Shaping a nanobody against a PcfJ domain-containing protein

The starting design is a 125-residue nanobody that rests all three of its binding loops, CDR1, CDR2 and CDR3, against a PcfJ domain-containing protein from Prosthecobacter. All structures and binding outcomes here are computed, and none has been measured.

Target sequence: MSPWQMEELCSVPELKAEGKVMNHCVAGYAHRCKQGHSAIFSLRRYETHADGQTDLKSYATLEVRVLSRKIVQIQAYHNRPVNGVVMSMIRQWATAHQLM

Starting nanobody: QVQLQESGGGLVQAGGSLRLSCAASGHTFSIRMMGWFRQAPGKEREFVGAIYRRSGLTSYADSVKDRFTISRDNAKNTVYLEMNNLKPEDTAVYYCAASLTGRTSFPGPGAYDYWGQGTQVTVSS

Structure prediction before any mutation:
């Protein structure tokens, strides 16, 4: 069972929380999302700590252009490109949702 | 807290079309994603497709892509499954499901919190 989860961010508070933990700007996302042009997703992974506690950590923020079904932006922490493992997860998710 | 009711099932000849509806009631604004599943006699329930409520983005099982279309009408709290070019192997009870988190576990369709009672679709040869 994969610990990877994809979650759509549906509100301004959710977008702001993502921007805070990922240290990236969310202003453009919120605007395009409000207009209905884009859907914003957070790729997250369950992580288990040494004490057995589990939390869900953000690894990438994705912008999908709804009408074209194209992933138009992928950003990791501090606007950096994602690593190969994270990109592999994004591609698996994109294939399942018939995205480009 | 959420109730789902499927409708639109019935008997149809192979090659025909059918449109299923799923009306949601109760705390519907907490729903993030809706899915369609089906279960043929003697088989496990299988994923058919899903739609994100806000964005309208969809996904489909390989066996039904290009033939089935999921849409939604958020004002009516309703999702639809349009089934075209139906085959006898599409015969099943079709279930609507709702996810409050909208989280997809991949590979996989994710977890769904509420389920309808199902509607029978029968495709005759």
């Amino acid at each position: 069972m994969s610990p990877w989860q994809m979650e759509e961010l549906c509100s301004v508070p959710e977008l702001k929380a993502e921007g805070k933990v990922m240290n990236h700007c969310v202003a453009g996302y919120a605007h395009r999302c409000k207009q209905g042009h884009s859907a914003i997703f957070s790729l997250r992974r369950y992580e288990t700590h040494a004490d057995g506690q589990t939390d869900l950590k953000s690894y990438a923020t994705l912008e999908v252009r709804v009408l074209s079904r194209k992933i138009v932006q992928i950003q990791a922490y501090h606007n950096r490109p994602v690593n190969g493992v994270v990109m592999s997860m994004i591609r698996q998710w994109a294939t399942a949702h018939q995205l480009m | 807290q959420v109730q789902l009711q499927e409708s639109g099932g019935g008997l149809v000849q192979a090659g025909g079309s059918l449109r299923l509806s799923c009306a949601a009631s109760g705390h519907t604004f907490s729903i993030r994603m809706m899915g369609w599943f089906r279960q043929a006699p003697g088989k496990e329930r299988e994923f058919v497709g899903a739609i994100y409520r806000r964005s309208g983005l969809t996904s489909y099982a390989d066996s039904v892509k290009d033939r089935f279309t999921i849409s939604r009408d958020n004002a009516k709290n309703t999702v639809y499954l349009e089934m075209n070019n139906l085959k006898p192997e599409d015969t099943a009870v079709y279930y609507c499901a709702a996810s409050l988190t909208g989280r997809t576990s991949f590979p996989g369709p994710g977890a769904y919190d509420y389920w309808g009672q199902g509607t029978q679709v029968t495709v005759s040869s």

Numbering runs sequentially along each chain, without an antibody scheme, and residues belong to the nanobody unless marked as the target's. In CDR1, Arg32 forms a salt bridge with target Glu14. In CDR2, Tyr52 and Leu57 lie against target Phe41. In CDR3, Arg103 pairs with target Glu7, while Phe106 covers a hydrophobic patch that includes target Trp4, Met89 and Trp93. Each mutant is made from, and compared with, the best design so far, called the reference.

What happens when L57W puts a larger side chain in CDR2?

Result: The swap is predicted to weaken binding. Tryptophan keeps leucine's contacts with target Phe41 and Val64 and also reaches target Ala39, Val66, Arg69 and Leu99. Nearby, however, Ser55 loses its hydrogen bond to target Glu8 and Arg54 changes partners. The bulky ring may disturb the loop more than its added contacts are worth.

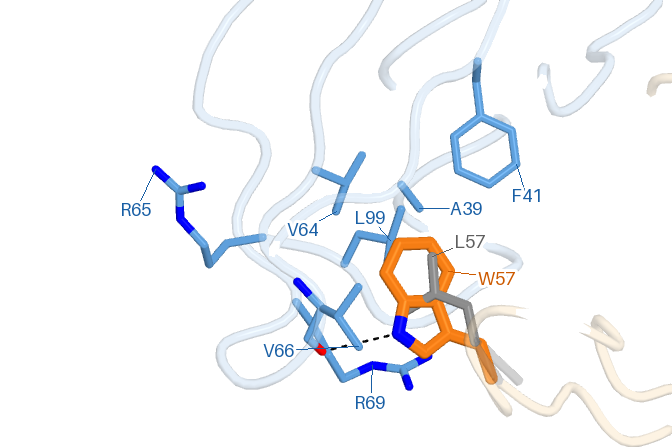
L57W near target Phe41, Val64 and Val66, with the old side chain gray, the new one orange and target residues blue. Here and below, any dashes link polar atoms that lie close in one sampled model; the text goes by what most predictions agree on, which may be fewer bonds.

Does removing a hydroxyl from CDR2 with Y52F matter?

Result: Predicted binding is about the same, and the reference stays. Both rings lie against target Glu8, Phe41 and His97, which suggests that the ring does most of the work in this pose.

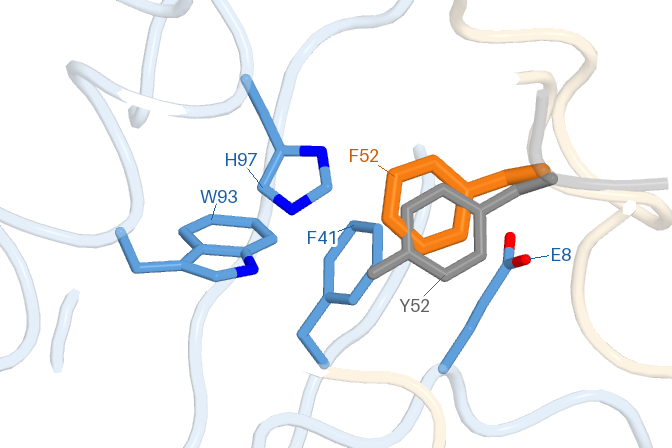
Y52F beside target Glu8, Phe41, Trp93 and His97.

How does the CDR3 swap R103V fare?

Result: It is predicted to weaken binding. Valine touches target Gln5 and Glu7 but cannot replace arginine's salt bridge to that glutamate. Losing the charge pair is the likely cost.

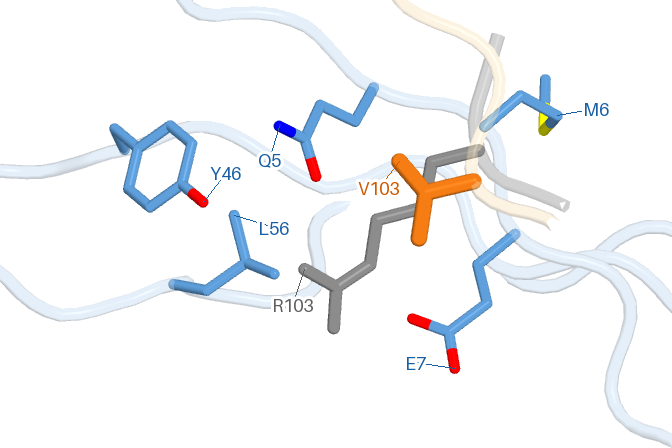
R103V with target Gln5, Glu7 and Leu56.

What about R32K, which trades one positive side chain for another in CDR1?

Result: This mutant is predicted to strengthen binding and becomes the reference. Like arginine, lysine pairs with target Glu14, touches target Cys10 and hydrogen-bonds to the backbone of target Glu8. It also adds a salt bridge to target Glu7, so its compact charged tip may fit better between the acidic side chains.

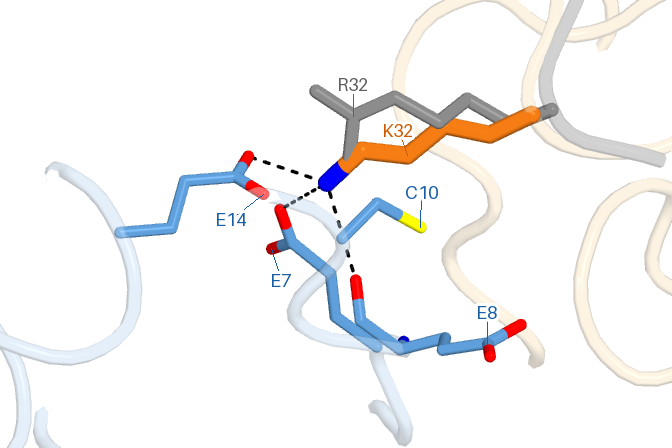
R32K among target Glu7, Glu8, Cys10 and Glu14.

What follows when T104V and P107R change CDR3 together?

Result: The pair is predicted to strengthen binding, and both swaps are carried forward. The pose shifts. Where Thr104 made a backbone hydrogen bond with target Met6, Val104 makes one with target Trp4 and settles against target Trp4, Met89 and Trp93, a patch suited to its nonpolar side chain. Pro107 only grazed the target, whereas Arg107 hydrogen-bonds to the backbone of target Ala96.

Elsewhere, Phe106 now lies by target Trp93, Ala96 and His97, Tyr52 gains a hydrogen bond to the backbone of target Met6, and Arg103 gives up its salt bridge. Neither swap can be credited alone.

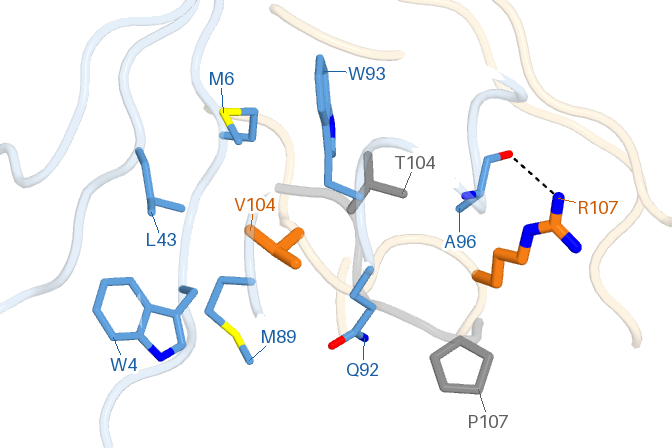
T104V and P107R, with the old binder laid onto the new pose, near target Trp4, Met89, Trp93 and Ala96.

How do two serines in CDR3, T101S and V104S, affect the design?

Result: They are predicted to weaken binding greatly. Ser101 keeps threonine's hydrogen bond to target Gln5 but loses the close packing there. Ser104 stays beside target Trp4 yet no longer reaches target Met89, Gln92 or Trp93. A small polar group probably covers this patch poorly, though either swap may contribute.

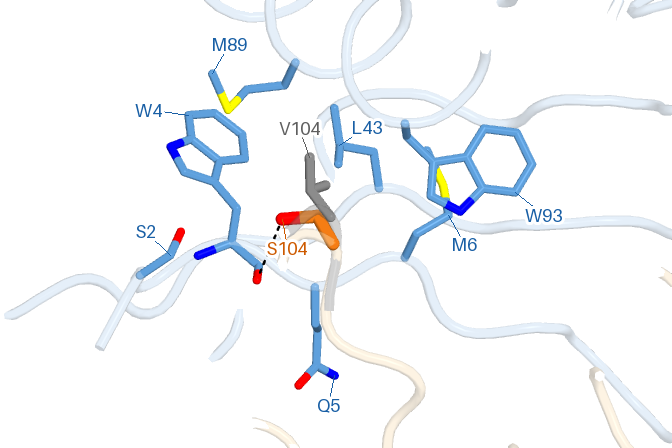
V104S with target Trp4, Gln5, Met89 and Trp93.

What comes of combining G102A, S105R and F106H in the same loop?

Result: Together they are predicted to strengthen binding, making this mutant the reference. Ala102 keeps glycine's backbone pairing with target Met6, and Arg105, like serine, only brushes target Gln92. His106 retains just the target His97 contact from phenylalanine's broader footprint.

These local contacts do not explain the gain. It may arise in CDR2, where Arg54 acquires hydrogen bonds with target Glu8 and a salt bridge to target Glu14, even as Lys32 loses some of its contacts.

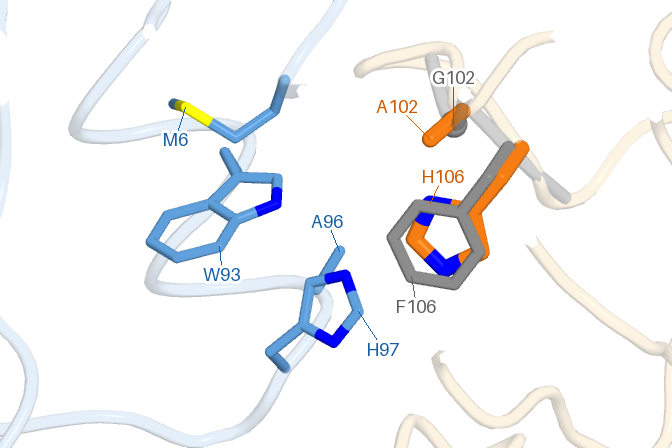
F106H and G102A near target Met6, Trp93, Ala96 and His97.

What does an aromatic ring do in CDR3 when introduced by R107Y?

Result: Binding is predicted to weaken. Tyrosine still rests on target Ala96 but lacks arginine's hydrogen bond to that residue's backbone, and both Tyr52 and Leu57 lose contact with target Trp93. Arginine's long, flexible donor appears better suited to the end of this target helix.

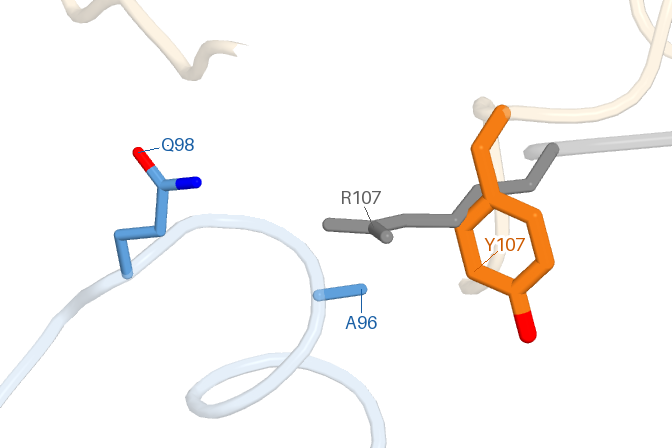
R107Y beside target Ala96 and Gln98.

How does CDR2 respond to Y52K, S55K and T58S?

Result: The trio is predicted to weaken binding sharply. In the reference, Tyr52 nestles among target Phe41, Trp93 and His97, Ser55 hydrogen-bonds to target Glu8, and the Thr58 backbone bonds to target Arg69 and His97. The mutant cannot be placed reliably on the target, so its contacts are unknown. Putting a charge in an aromatic site is one plausible cause.

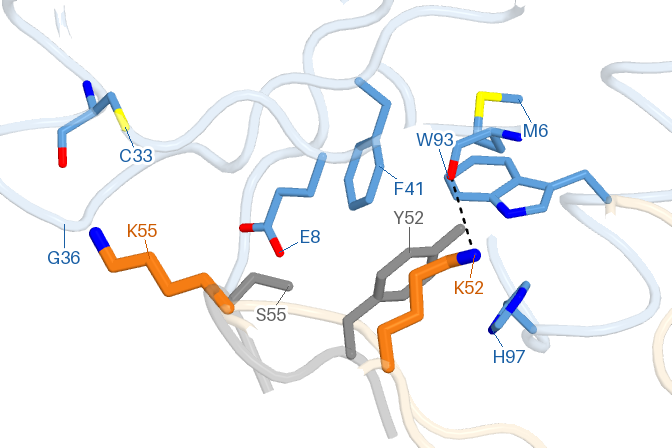
Y52K and S55K with target Glu8, Phe41, Trp93 and His97.

What if Y52A in CDR2 comes with A102P in CDR3?

Result: A large loss of binding is predicted. Pro102 preserves the backbone pairing with target Met6 and adds contact along that strand. Ala52, however, scarcely reaches target Glu8 and gives up tyrosine's aromatic contacts and hydrogen bonds. The missing ring seems the likelier cause, although proline could also strain its loop.

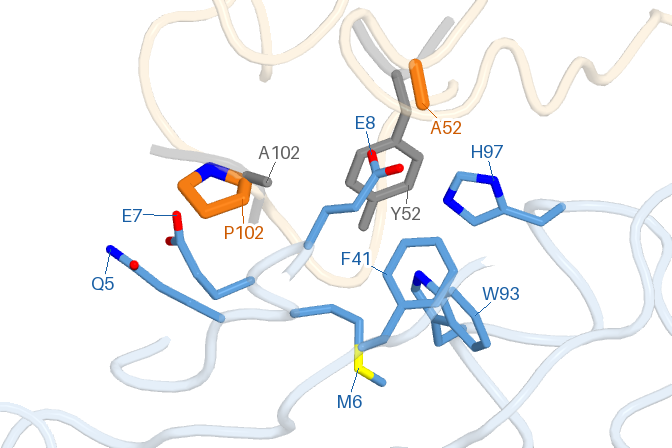
Y52A and A102P near target Met6, Glu8, Phe41 and Trp93.

Where do R54D and S59R in CDR2, plus V104I in CDR3, lead?

Result: They are predicted to weaken binding severely, and no dependable pose emerges. Aspartate puts a negative charge where Arg54 engaged target Glu8 and Glu14, so repulsion is a reasonable guess. The other swaps add bulk where Ser59 met target Ala96 and His97 and where Val104 met target Trp4 and Trp93, and their effects cannot be separated.

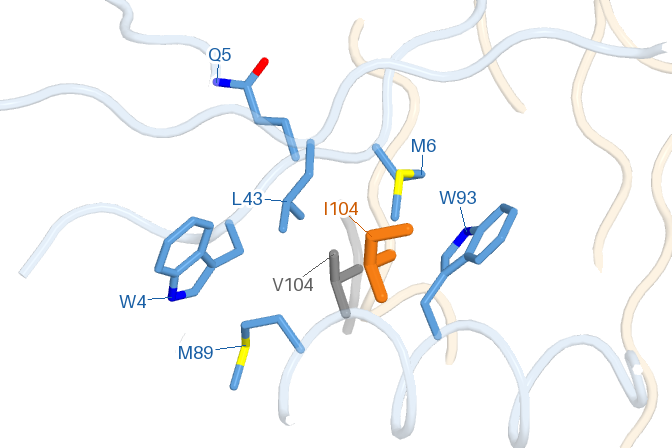
V104I, with the mutant laid onto the earlier design's pose, near target Trp4, Met89 and Trp93.

What is the effect of Y52H in CDR2 alongside R107Y in CDR3?

Result: This combination is predicted to weaken binding. His52 touches target Phe41 and hydrogen-bonds to target His97, but lacks tyrosine's links to target Met6 and Trp93. Tyr107 again misses the backbone bond to target Ala96. Since R107Y is unfavorable alone, histidine's share is uncertain.

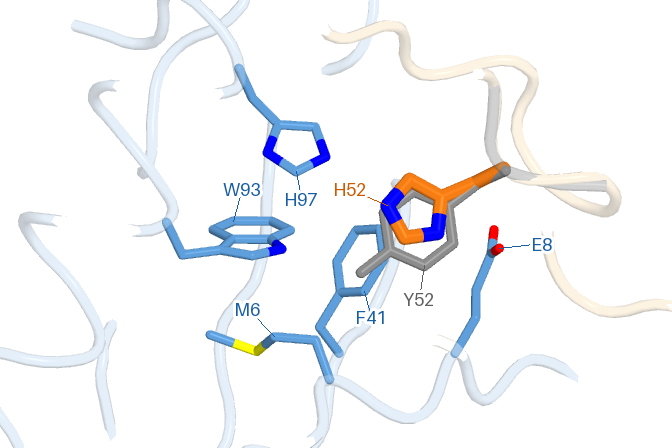
Y52H among target Met6, Phe41, Trp93 and His97.

How do Y52F and R54N in CDR2 work out with A102V in CDR3?

Result: Predicted binding is much weaker. Phe52 keeps the aromatic contacts but cannot make tyrosine's hydrogen bonds to target Met6 and Trp93. Asn54 still bonds to target Glu8 but loses the salt bridge to target Glu14, while Val102 keeps its backbone pairing. Y52F made little difference before the pose shifted, so the hydroxyl may matter more now, but this mutant does not isolate it.

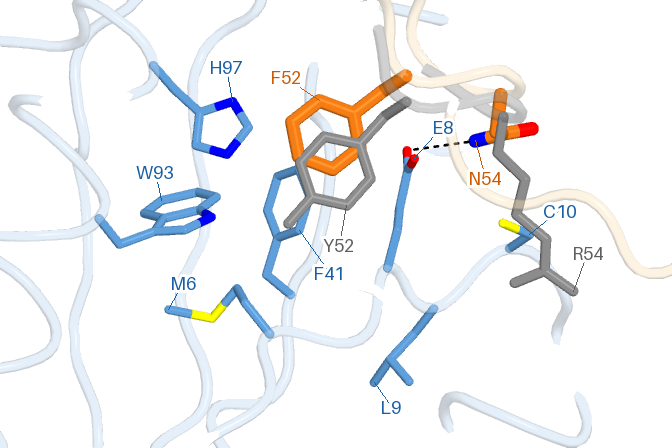
Y52F and R54N with target Met6, Glu8, Cys10, Phe41 and Trp93.

What changes with M33L in CDR1 and R107M in CDR3?

Result: The swaps are predicted to weaken binding. Met33 only skimmed target His97, and Leu33 finds no lasting contact. Met107 lies against target Ala96 but has no side-chain donor for its backbone, which fits the idea that arginine's hydrogen bond is useful.

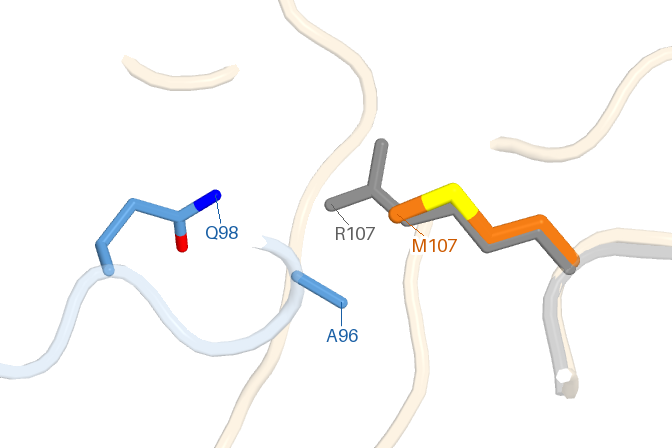
R107M beside target Ala96 and Gln98.

Does R103F in CDR3 make a difference?

Result: Predicted binding is essentially unchanged, so Arg103 stays. Either side chain simply leans on target Pro3. The earlier R103V removed a salt bridge, but that bridge is absent in the shifted pose, which probably explains why the charge is now dispensable.

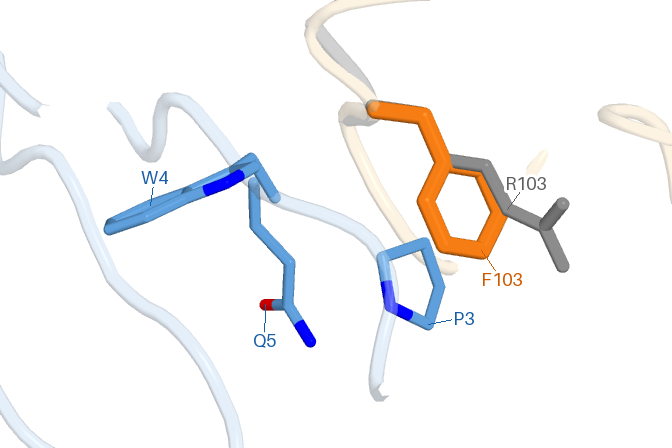
R103F near target Pro3, Trp4 and Gln5.

What happens if A102G and H106F restore two original CDR3 residues while V104S is added?

Result: This mutant is predicted to weaken binding substantially. The pose moves, and the backbone pairings of positions 102 and 104 with target Met6 and Trp4 disappear. Ser104 makes only glancing contact, Phe106 has no steady partner, and Arg54 loses hydrogen bonds with target Glu8. A more flexible loop without its valine anchor may hold the target strand poorly.

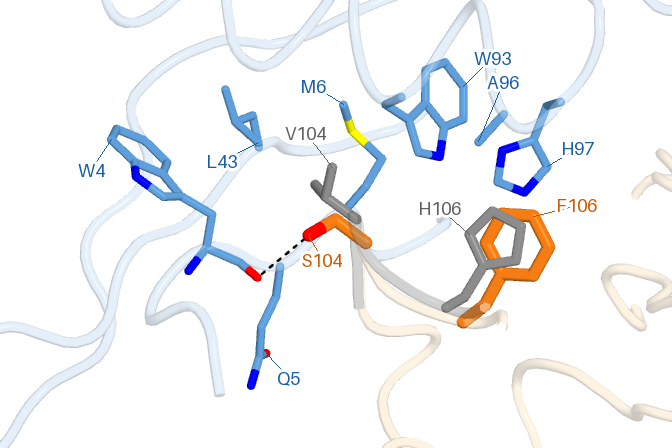
V104S and H106F with target Trp4, Met6, Trp93 and His97.

And what of V104T with H106F, both in CDR3?

Result: Binding is predicted to weaken greatly. Thr104 keeps the backbone bond to target Trp4 but loses valine's contact with target Trp93, while Phe106 touches target Ala96 as well as His97. Tyr52 also loses its bond to target Met6. Threonine resembles valine in shape, so its polar hydroxyl may be the difficulty, though H106F could share the blame.

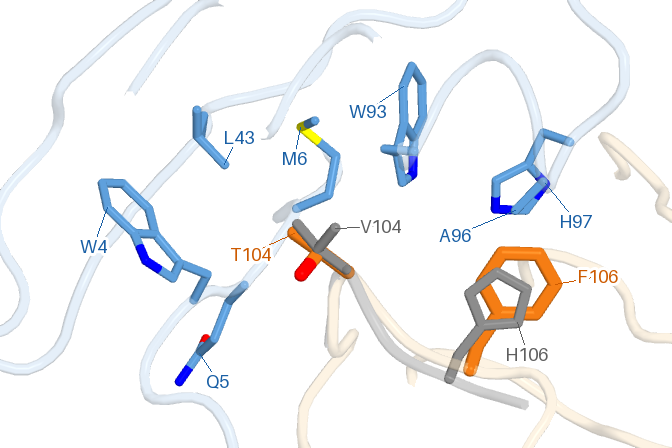
V104T and H106F near target Trp4, Trp93, Ala96 and His97.

The best design overall carries R32K, G102A, T104V, S105R, F106H and P107R. It is predicted to bind far more strongly than the starting nanobody, and its interface is modelled with confidence.

Final nanobody: QVQLQESGGGLVQAGGSLRLSCAASGHTFSIKMMGWFRQAPGKEREFVGAIYRRSGLTSYADSVKDRFTISRDNAKNTVYLEMNNLKPEDTAVYYCAASLTARVRHRGPGAYDYWGQGTQVTVSS

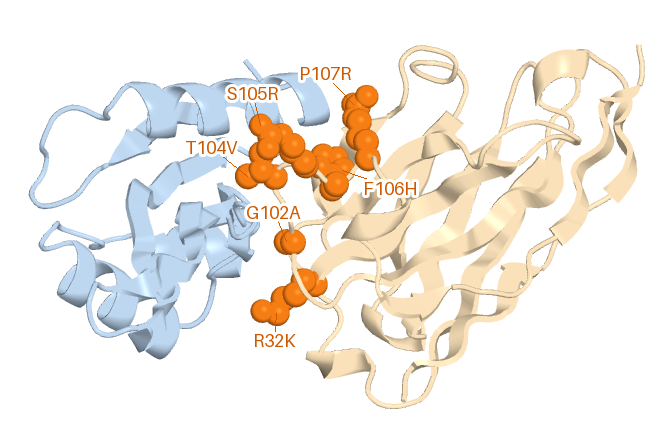
The whole final complex, with the target pale blue, the binder pale orange and side chains that differ from the start as orange spheres.

Against this target, the predictions favor positive side chains facing its acidic residues, with Lys32 at target Glu7 and Arg54 at target Glu8 and Glu14. Around target Phe41, Trp93 and His97, they favor Tyr52, offering both a ring and a hydroxyl, next to the moderately sized Leu57. Small polar Ser55 and Ser59 add hydrogen bonds on either side.

In CDR3, they favor backbone pairing from Ala102 and Val104 to target Met6 and Trp4, with the nonpolar valine against target Trp4 and Trp93. His106 sits at target His97, and Arg107 supplies a long hydrogen-bond donor for target Ala96. Position 103 accepts arginine or phenylalanine in the final pose.

Single swaps argue against tryptophan at 57, tested in the starting pose, and tyrosine at 107. Combined swaps argue, less directly, against serine or threonine at 104, losing the ring at 52 and removing the positive charge at 54. Extra contact alone is a poor guide, since a larger side chain can cost its neighbors their hydrogen bonds.